Q: What is the starting design, and how does it sit on its target?

The target, a single-stranded DNA-binding protein from Nitrospira: MTYAHVELVGRVATTPVCAAVGARRVTNLRVAIDRPIQATRPGHTPPLFLSVCIWDHALDHQLPSLTKGQTVKVTGRLDTRTSAHTGLTYTHVVTDHIELMPPEVHRRAA

The starting nanobody: QVQLQESGGGLVQAGGSLRLSCAASGNISSIDVMGWYRQAPGKERELVASIAINGRTLYADSVKGRFTISRDNAKNTVYLQMNSLKPEDTAVYYCAAMVPLGPYFDVRNPRFYNYWGQGTQVTVSS

Co-folded model of the target and the binder:
Amino acid sequence: MTYAHVELVGRVATTPVCAAVGARRVTNLRVAIDRPIQATRPGHTPPLFLSVCIWDHALDHQLPSLTKGQTVKVTGRLDTRTSAHTGLTYTHVVTDHIELMPPEVHRRAA
Amino acid sequence: QVQLQESGGGLVQAGGSLRLSCAASGNISSIDVMGWYRQAPGKERELVASIAINGRTLYADSVKGRFTISRDNAKNTVYLQMNSLKPEDTAVYYCAAMVPLGPYFDVRNPRFYNYWGQGTQVTVSS
Repeated sequence: MTYAHVELVGRVATTPVCAAVGARRVTNLRVAIDRPIQATRPGHTPPLFLSVCIWDHALDHQLPSLTKGQTVKVTGRLDTRTSAHTGLTYTHVVTDHIELMPPEVHRRAA
Repeated sequence: QVQLQESGGGLVQAGGSLRLSCAASGNISSIDVMGWYRQAPGKERELVASIAINGRTLYADSVKGRFTISRDNAKNTVYLQMNSLKPEDTAVYYCAAMVPLGPYFDVRNPRFYNYWGQGTQVTVSS
């Protein structure tokens, strides 16, 4: 068996949408991940955006509440599916684990 | 950002016809599904018809054979042709657009739709 496992840290880039699909609920969001830049040539490098889904997130009290702008760590599998509704192919992460990362804290001189 | 503008609602006698229009503007290239929902007083908003960018349609059982959804890609406009109207079709009709964030969504669940029009009243008198 082959597979693609993903671990990522990024910002929640869209307001998460949590709603029923059949008998289950899915939470869909996009995560923005900064791309590497050369240290000596800073410039505009657009983030990598990945679609992320979390099955039954709203039903698991141990999972964090998610809002746009939060930094998250996501582990899961990379998958590609073609929608029968649209004929479009979606590459996305199916979440196994998600957690909030602490915000960056700037230390101040006294 | 997407703006949706409905038109074509009004008062009609039972057995009559109306054609609703929904013009989409703004960042429309990302819209994969458009649909019509309706809400009668005291009832939940329900799907009437949807149309995907590949042309695939879905209709509520209560309107099959009477209503037709179509899309004019050149005008970025979706139409709902409503024939053989009944008093139970009386509702506010809303145009909605979906920008799916991935492959898992349900066109019958309004929470997956990102953009909504203001609504247009359709009243069918007996």

A: Every structure and outcome here is a computer prediction, not a measurement. Numbering is sequential along each chain, without an antibody scheme. The binder's CDR3 lies across the target's strands, with L101 against target N28 to R30, Y104 among target V26, C53, W55 and R81, and F112 over target V17 to V21. CDR2 meets the target's A84 to T86 loop, and D32 in CDR1 hydrogen-bonds to target Y90.

Q: Would you keep or drop N54Y+P103V+Y104A?

A: Drop it; predicted binding suffers badly, and no reliable pose emerges. In CDR2, N54 had bonded to the backbone of target H85. In CDR3, P103 had rested against target R81, Y90 and H92. Removing the neighbouring Y104 ring plausibly leaves a gap, but the three effects cannot be separated.

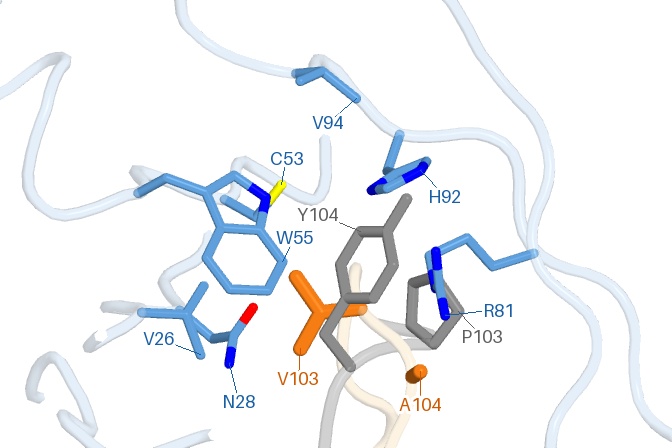
Y104A and P103V near target V26, C53, W55, R81 and H92, with old side chains gray, new ones orange and target residues blue. In every panel, a dashed line is a polar contact in that particular model; the text goes by what most predictions agree on, which may be fewer bonds.

Q: Does L101V+Y104F+F112G hold the target as well as before?

A: Yes, about as well in the prediction, though the pose shifts. V101 keeps only target T14, and G112 gives up the hydrophobic patch. F104 retains the tyrosine's neighbours and adds target V21, while binder P100 gains a backbone bond to target S51. Gains may offset losses. The starting design stays.

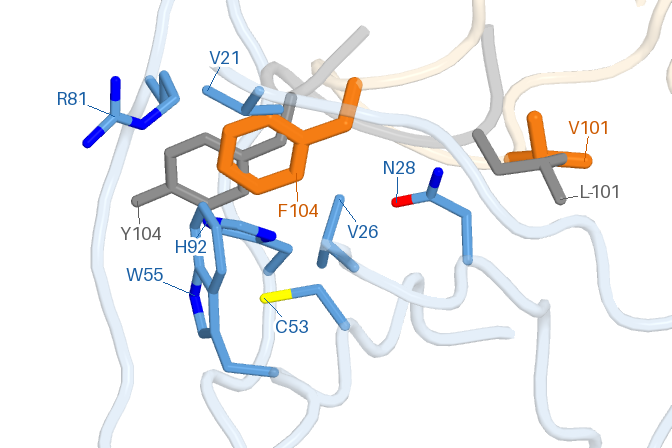
Y104F and L101V, with target V21, V26, N28, C53, W55 and R81.

Q: Is V107P favourable or unfavourable?

A: Favourable, by prediction, and it becomes the best design so far. Both valine and proline at this CDR3 position touch target H85, so contacts do not explain the gain. Proline restricts the backbone and may hold the loop in its binding shape.

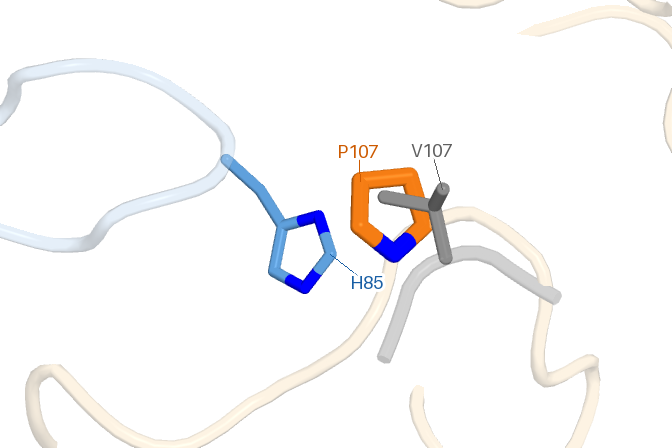
V107P beside target H85.

Q: Is P103H expected to keep, gain or lose binding?

A: It is likely to lose a great deal, with no dependable pose left. The compact proline fits against target R81, Y90 and H92. Histidine is larger, polar and less constraining, so it may crowd that site or loosen the loop.

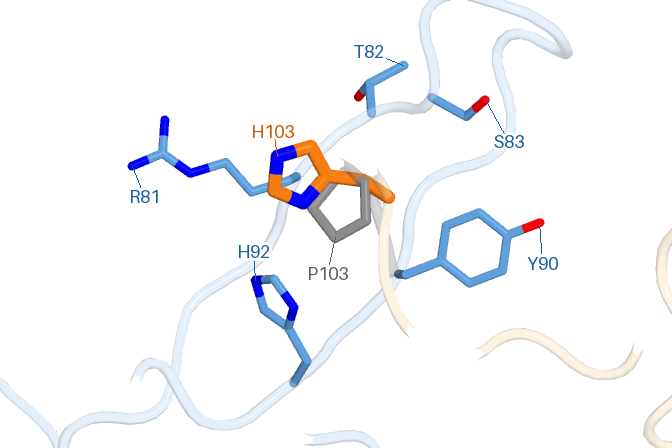
P103H, with target R81, S83, Y90 and H92.

Q: True or false: with F112G, the binder does worse than the best design so far.

A: True, it is predicted to bind less well. The ring covers target A19, A20, V21 and V26, whereas glycine only grazes target V17. Lost hydrophobic burial is a likely cause, which the accompanying mutations may have masked earlier.

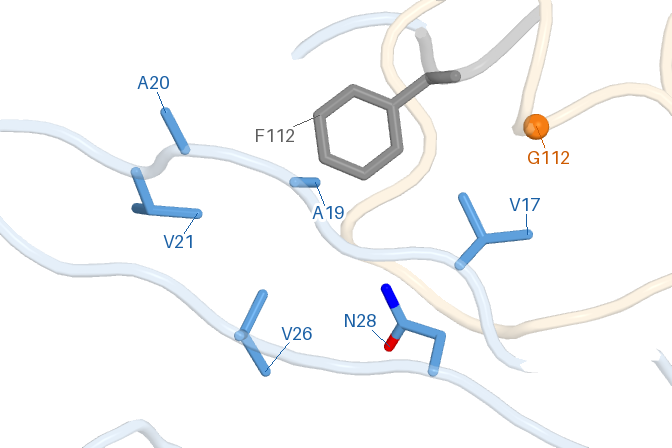
F112G, with target V17, A19, A20, V21 and V26.

Q: Which direction does binding move with G102L?

A: Sharply downward in the prediction. This CDR3 glycine only brushes target Y90. Leucine reaches target N28 and R30, but binder D32 loses its bond to target Y90, and binder Y104 loses target H92. The added bulk seems to displace useful contacts.

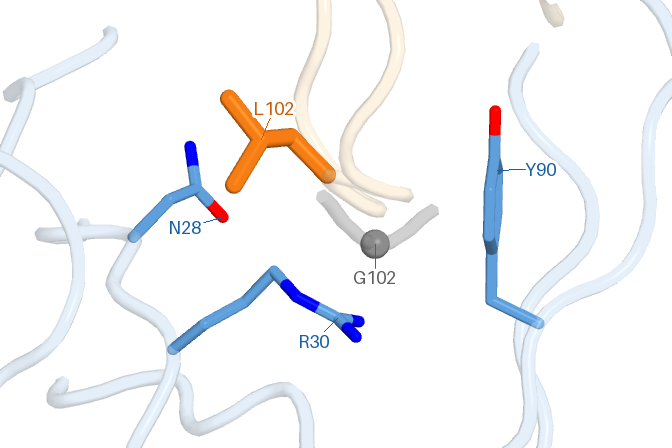
G102L, with target N28, R30 and Y90.

Q: Would you keep or drop G102S+P103A+Y104F?

A: Drop it; predicted binding suffers. S102 gains a hydrogen bond to target N28, but A103 lacks proline's contacts with target Y90 and H92. F104 keeps the ring's packing and loses the hydrogen bond tyrosine now makes to target R81. No single mutation can be blamed.

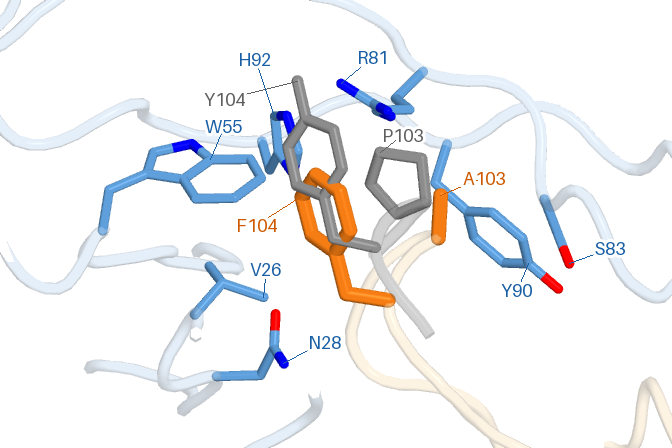
Y104F and P103A, with target V26, W55, R81, S83, Y90 and H92.

Q: Does A52L+Y104D+N109W hold on as well as before?

A: No, the model has it holding far less well and finds no trustworthy pose. A52 in CDR2 had touched target T86, and N109 in CDR3 had bonded to the backbone of target A20; both become bulkier. Aspartate at 104 brings charge to a largely hydrophobic site, a plausible but unisolated cost.

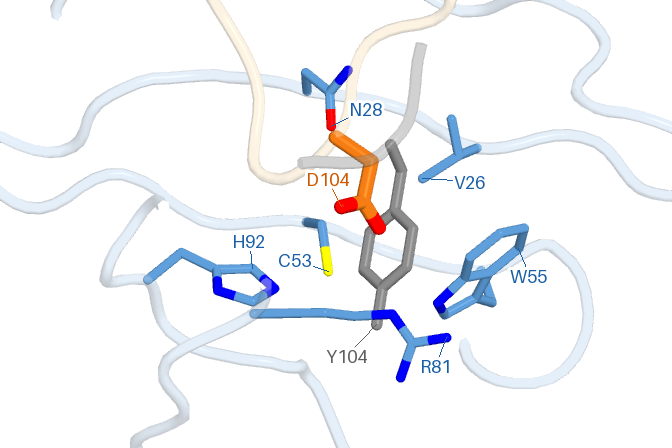
Y104D laid onto the earlier design's pose, with target V26, C53, W55 and R81.

Q: Is A52N+G102I+F112Y favourable or unfavourable?

A: Strongly unfavourable as modelled, again without a credible pose. Isoleucine puts bulk where leucine was poorly tolerated, which makes it a suspect. The polar groups added at 52, by target T86, and at 112, by the hydrophobic patch, could also contribute.

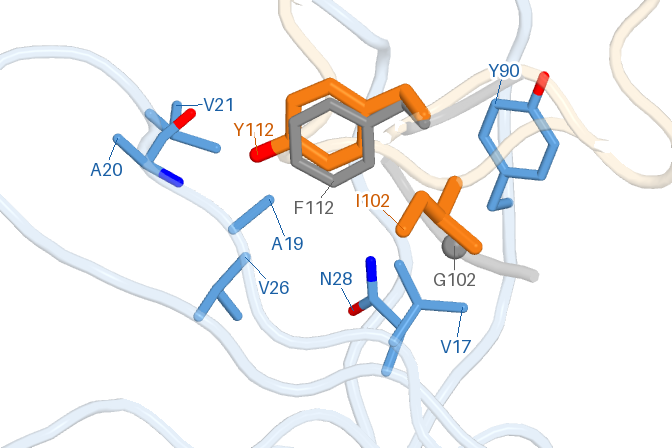
F112Y and G102I laid onto the earlier design's pose, with target A19, V21, V26, N28 and Y90.

Q: Should S30N+M98T+L101V keep, gain or lose binding?

A: It is predicted to gain, and all three are carried forward. N30 in CDR1 now grazes target R30, while position 98 in CDR3 has no steady contact before or after. V101 trades target N28 and L29 for T14, and binder P100 picks up target R30 and takes over the backbone bond to target S51. The smaller valine may let the loop reseat, though the credit is shared.

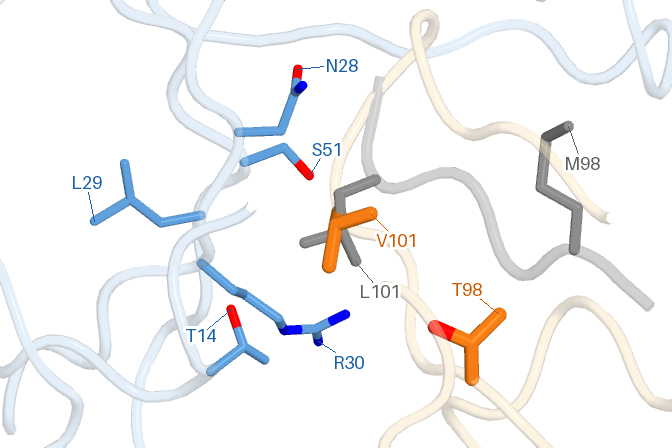
L101V and M98T, with target T14, N28, L29, R30 and S51.

Q: True or false: R56K+Y104F+R111A binds less well than the best design so far.

A: True, and by a wide predicted margin. K56 in CDR2 keeps the bond to target A84's backbone but not to H85's. F104 loses the bond to target R81, and A111 in CDR3 scarcely reaches target V17, where arginine had rested. Binder P100 also loses target R30 and S51. The cause could be any of these.

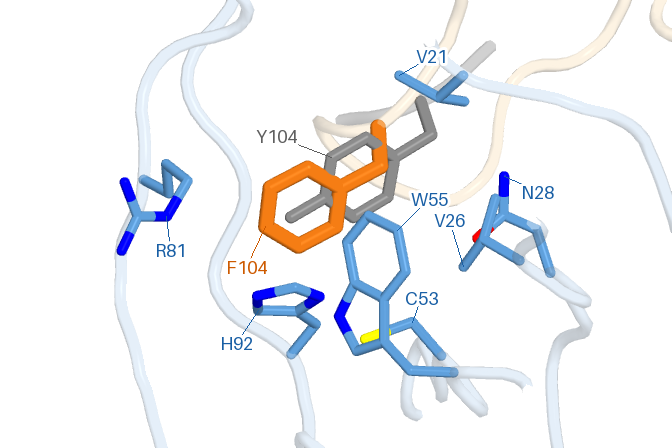
Y104F, with target V21, V26, C53, W55, R81 and H92.

Q: Which way does binding move with V99A+Y104F+F105V?

A: Upward in the prediction, making this the best design so far. In CDR3, A99 eases away from target R30, which now hydrogen-bonds to binder N30. V105 leaves target T86, and binder P107 gains that contact. The smaller side chains may be making room. F104 stays in its site and touches target N28, so tyrosine's hydroxyl looks dispensable here.

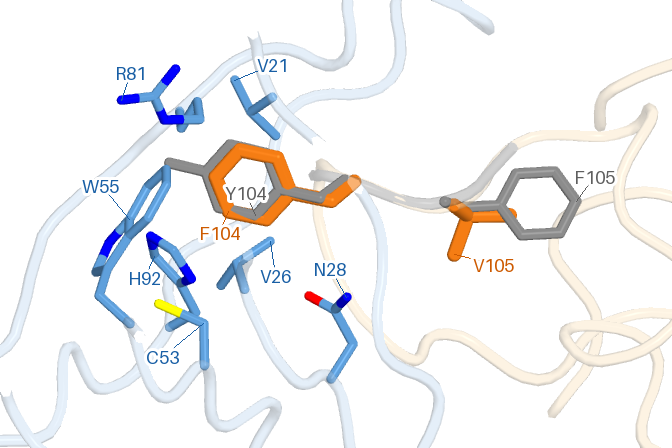
Y104F and F105V, with target V21, V26, N28, C53, W55 and R81.

Q: Would you keep or drop V33I+V105F+F112G?

A: Drop it; predicted binding falls. I33 in CDR1 meets target T86 more fully, but the restored F105 makes only glancing contacts. G112 gives up target A19 and N28 and most of its contact with V17, consistent with the earlier cost of removing this ring. Binder N30 also loses its bond to target R30.

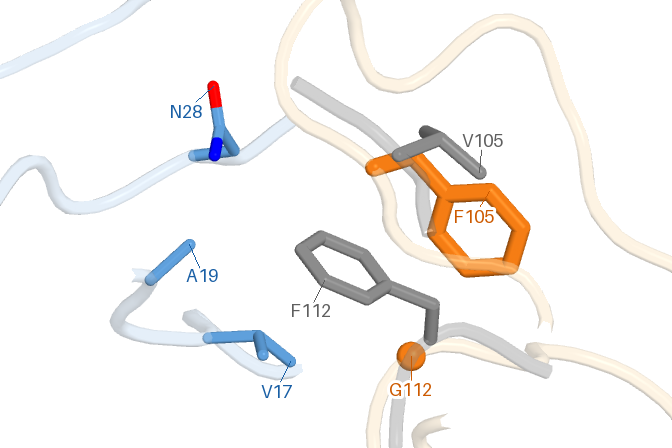
F112G and V105F, with target V17, A19 and N28.

Q: Does A99I+P103A+D106G hold on as well as before?

A: No, it is expected to hold far less well. I99 presses against target R30, and binder N30 loses its bond there. A103 loses target H92, G106 in CDR3 nearly lets go of target H85, and binder D32 parts from target Y90. Replacing proline and adding glycine may also make the loop too flexible.

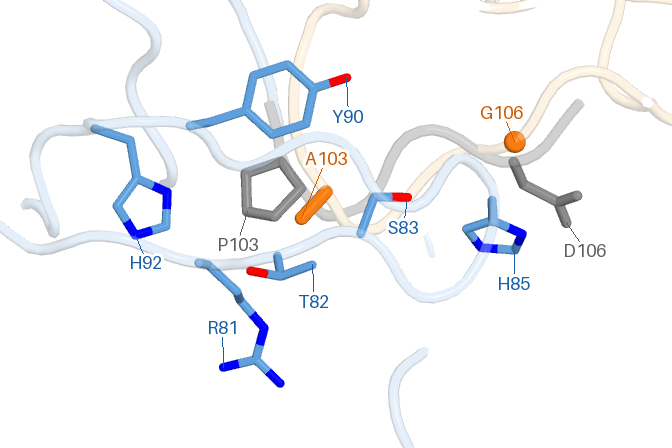
P103A and D106G, with target R81, S83, H85, Y90 and H92.

Q: Is D32E+V101T+N114F favourable or unfavourable?

A: Very unfavourable, according to the model. E32 keeps aspartate's contacts with target L88 and Y90, and F114 in CDR3 adds packing against target T14 and V17. However, T101 only skims target T14, N28 and L29, which valine now contacts fully, and both 100 and 101 lose their backbone bonds to target S51. Threonine's polarity may suit this spot poorly, though it is not tested alone.

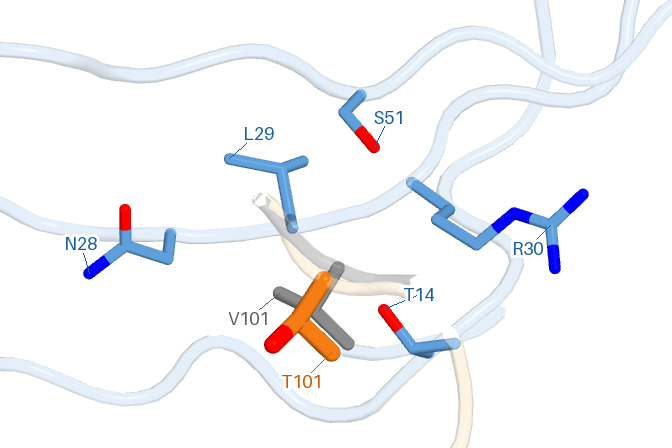
V101T, with target T14, N28, L29, R30 and S51.

Q: Is R56K expected to keep, gain or lose binding?

A: It is likely to keep it, and R56 stays. Lysine still lies against target T86, and its hydrogen bond moves from that residue's backbone to target H85's. Either long, positive side chain appears to serve, hinting that the earlier loss involving R56K came from its companions.

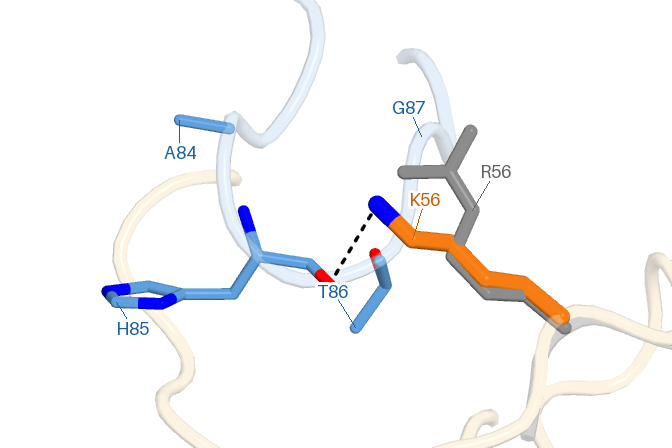
R56K beside target A84, H85, T86 and G87.

Q: Which design is best overall?

A: The one carrying S30N+M98T+V99A+L101V+Y104F+F105V+V107P. It is predicted to bind far better than the start, with a confidently modelled interface.

Its sequence: QVQLQESGGGLVQAGGSLRLSCAASGNISNIDVMGWYRQAPGKERELVASIAINGRTLYADSVKGRFTISRDNAKNTVYLQMNSLKPEDTAVYYCAATAPVGPFVDPRNPRFYNYWGQGTQVTVSS

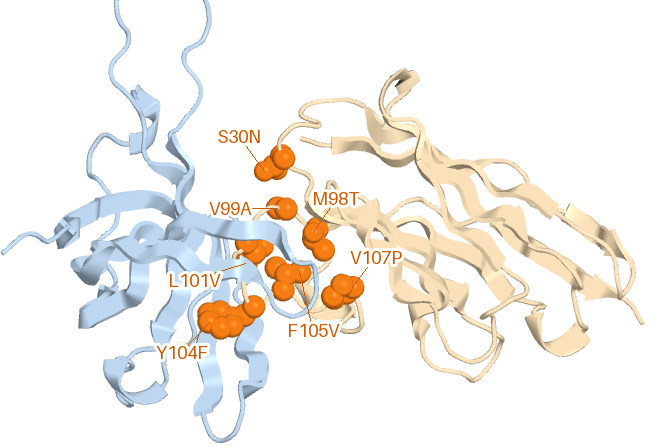
The whole final complex, with the target pale blue, the binder pale orange and side chains that differ from the start as orange spheres.

Q: What does this target want from a binder?

A: The predictions favor a CDR3 that fits closely along the target's strands. That means an aromatic ring at binder 104 among target V26, C53, W55 and R81, and phenylalanine at 112 over target V17 and A19. The best design has P100 and the small, hydrophobic V101 making backbone bonds to target S51, then glycine at 102 and proline at 103 by target R81, Y90 and H92. Proline at 107, beside target H85, is the only gain isolated to one mutation; the smaller residues at 99 and 105 are favored only as part of a group.

Around this core, binder N30 bonds to target R30 and binder D32 to target Y90. Binder A52, I53 and N54 cover target L88, and either arginine or lysine at 56 reaches the target's loop backbone.

The predictions argue against bulk at binder 102, replacing P103 and stripping the ring from 112. Less certainly, they disfavor a non-aromatic residue at 104 or a polar one at 101. New contacts are a poor trade when they displace the hydrogen bonds already in place.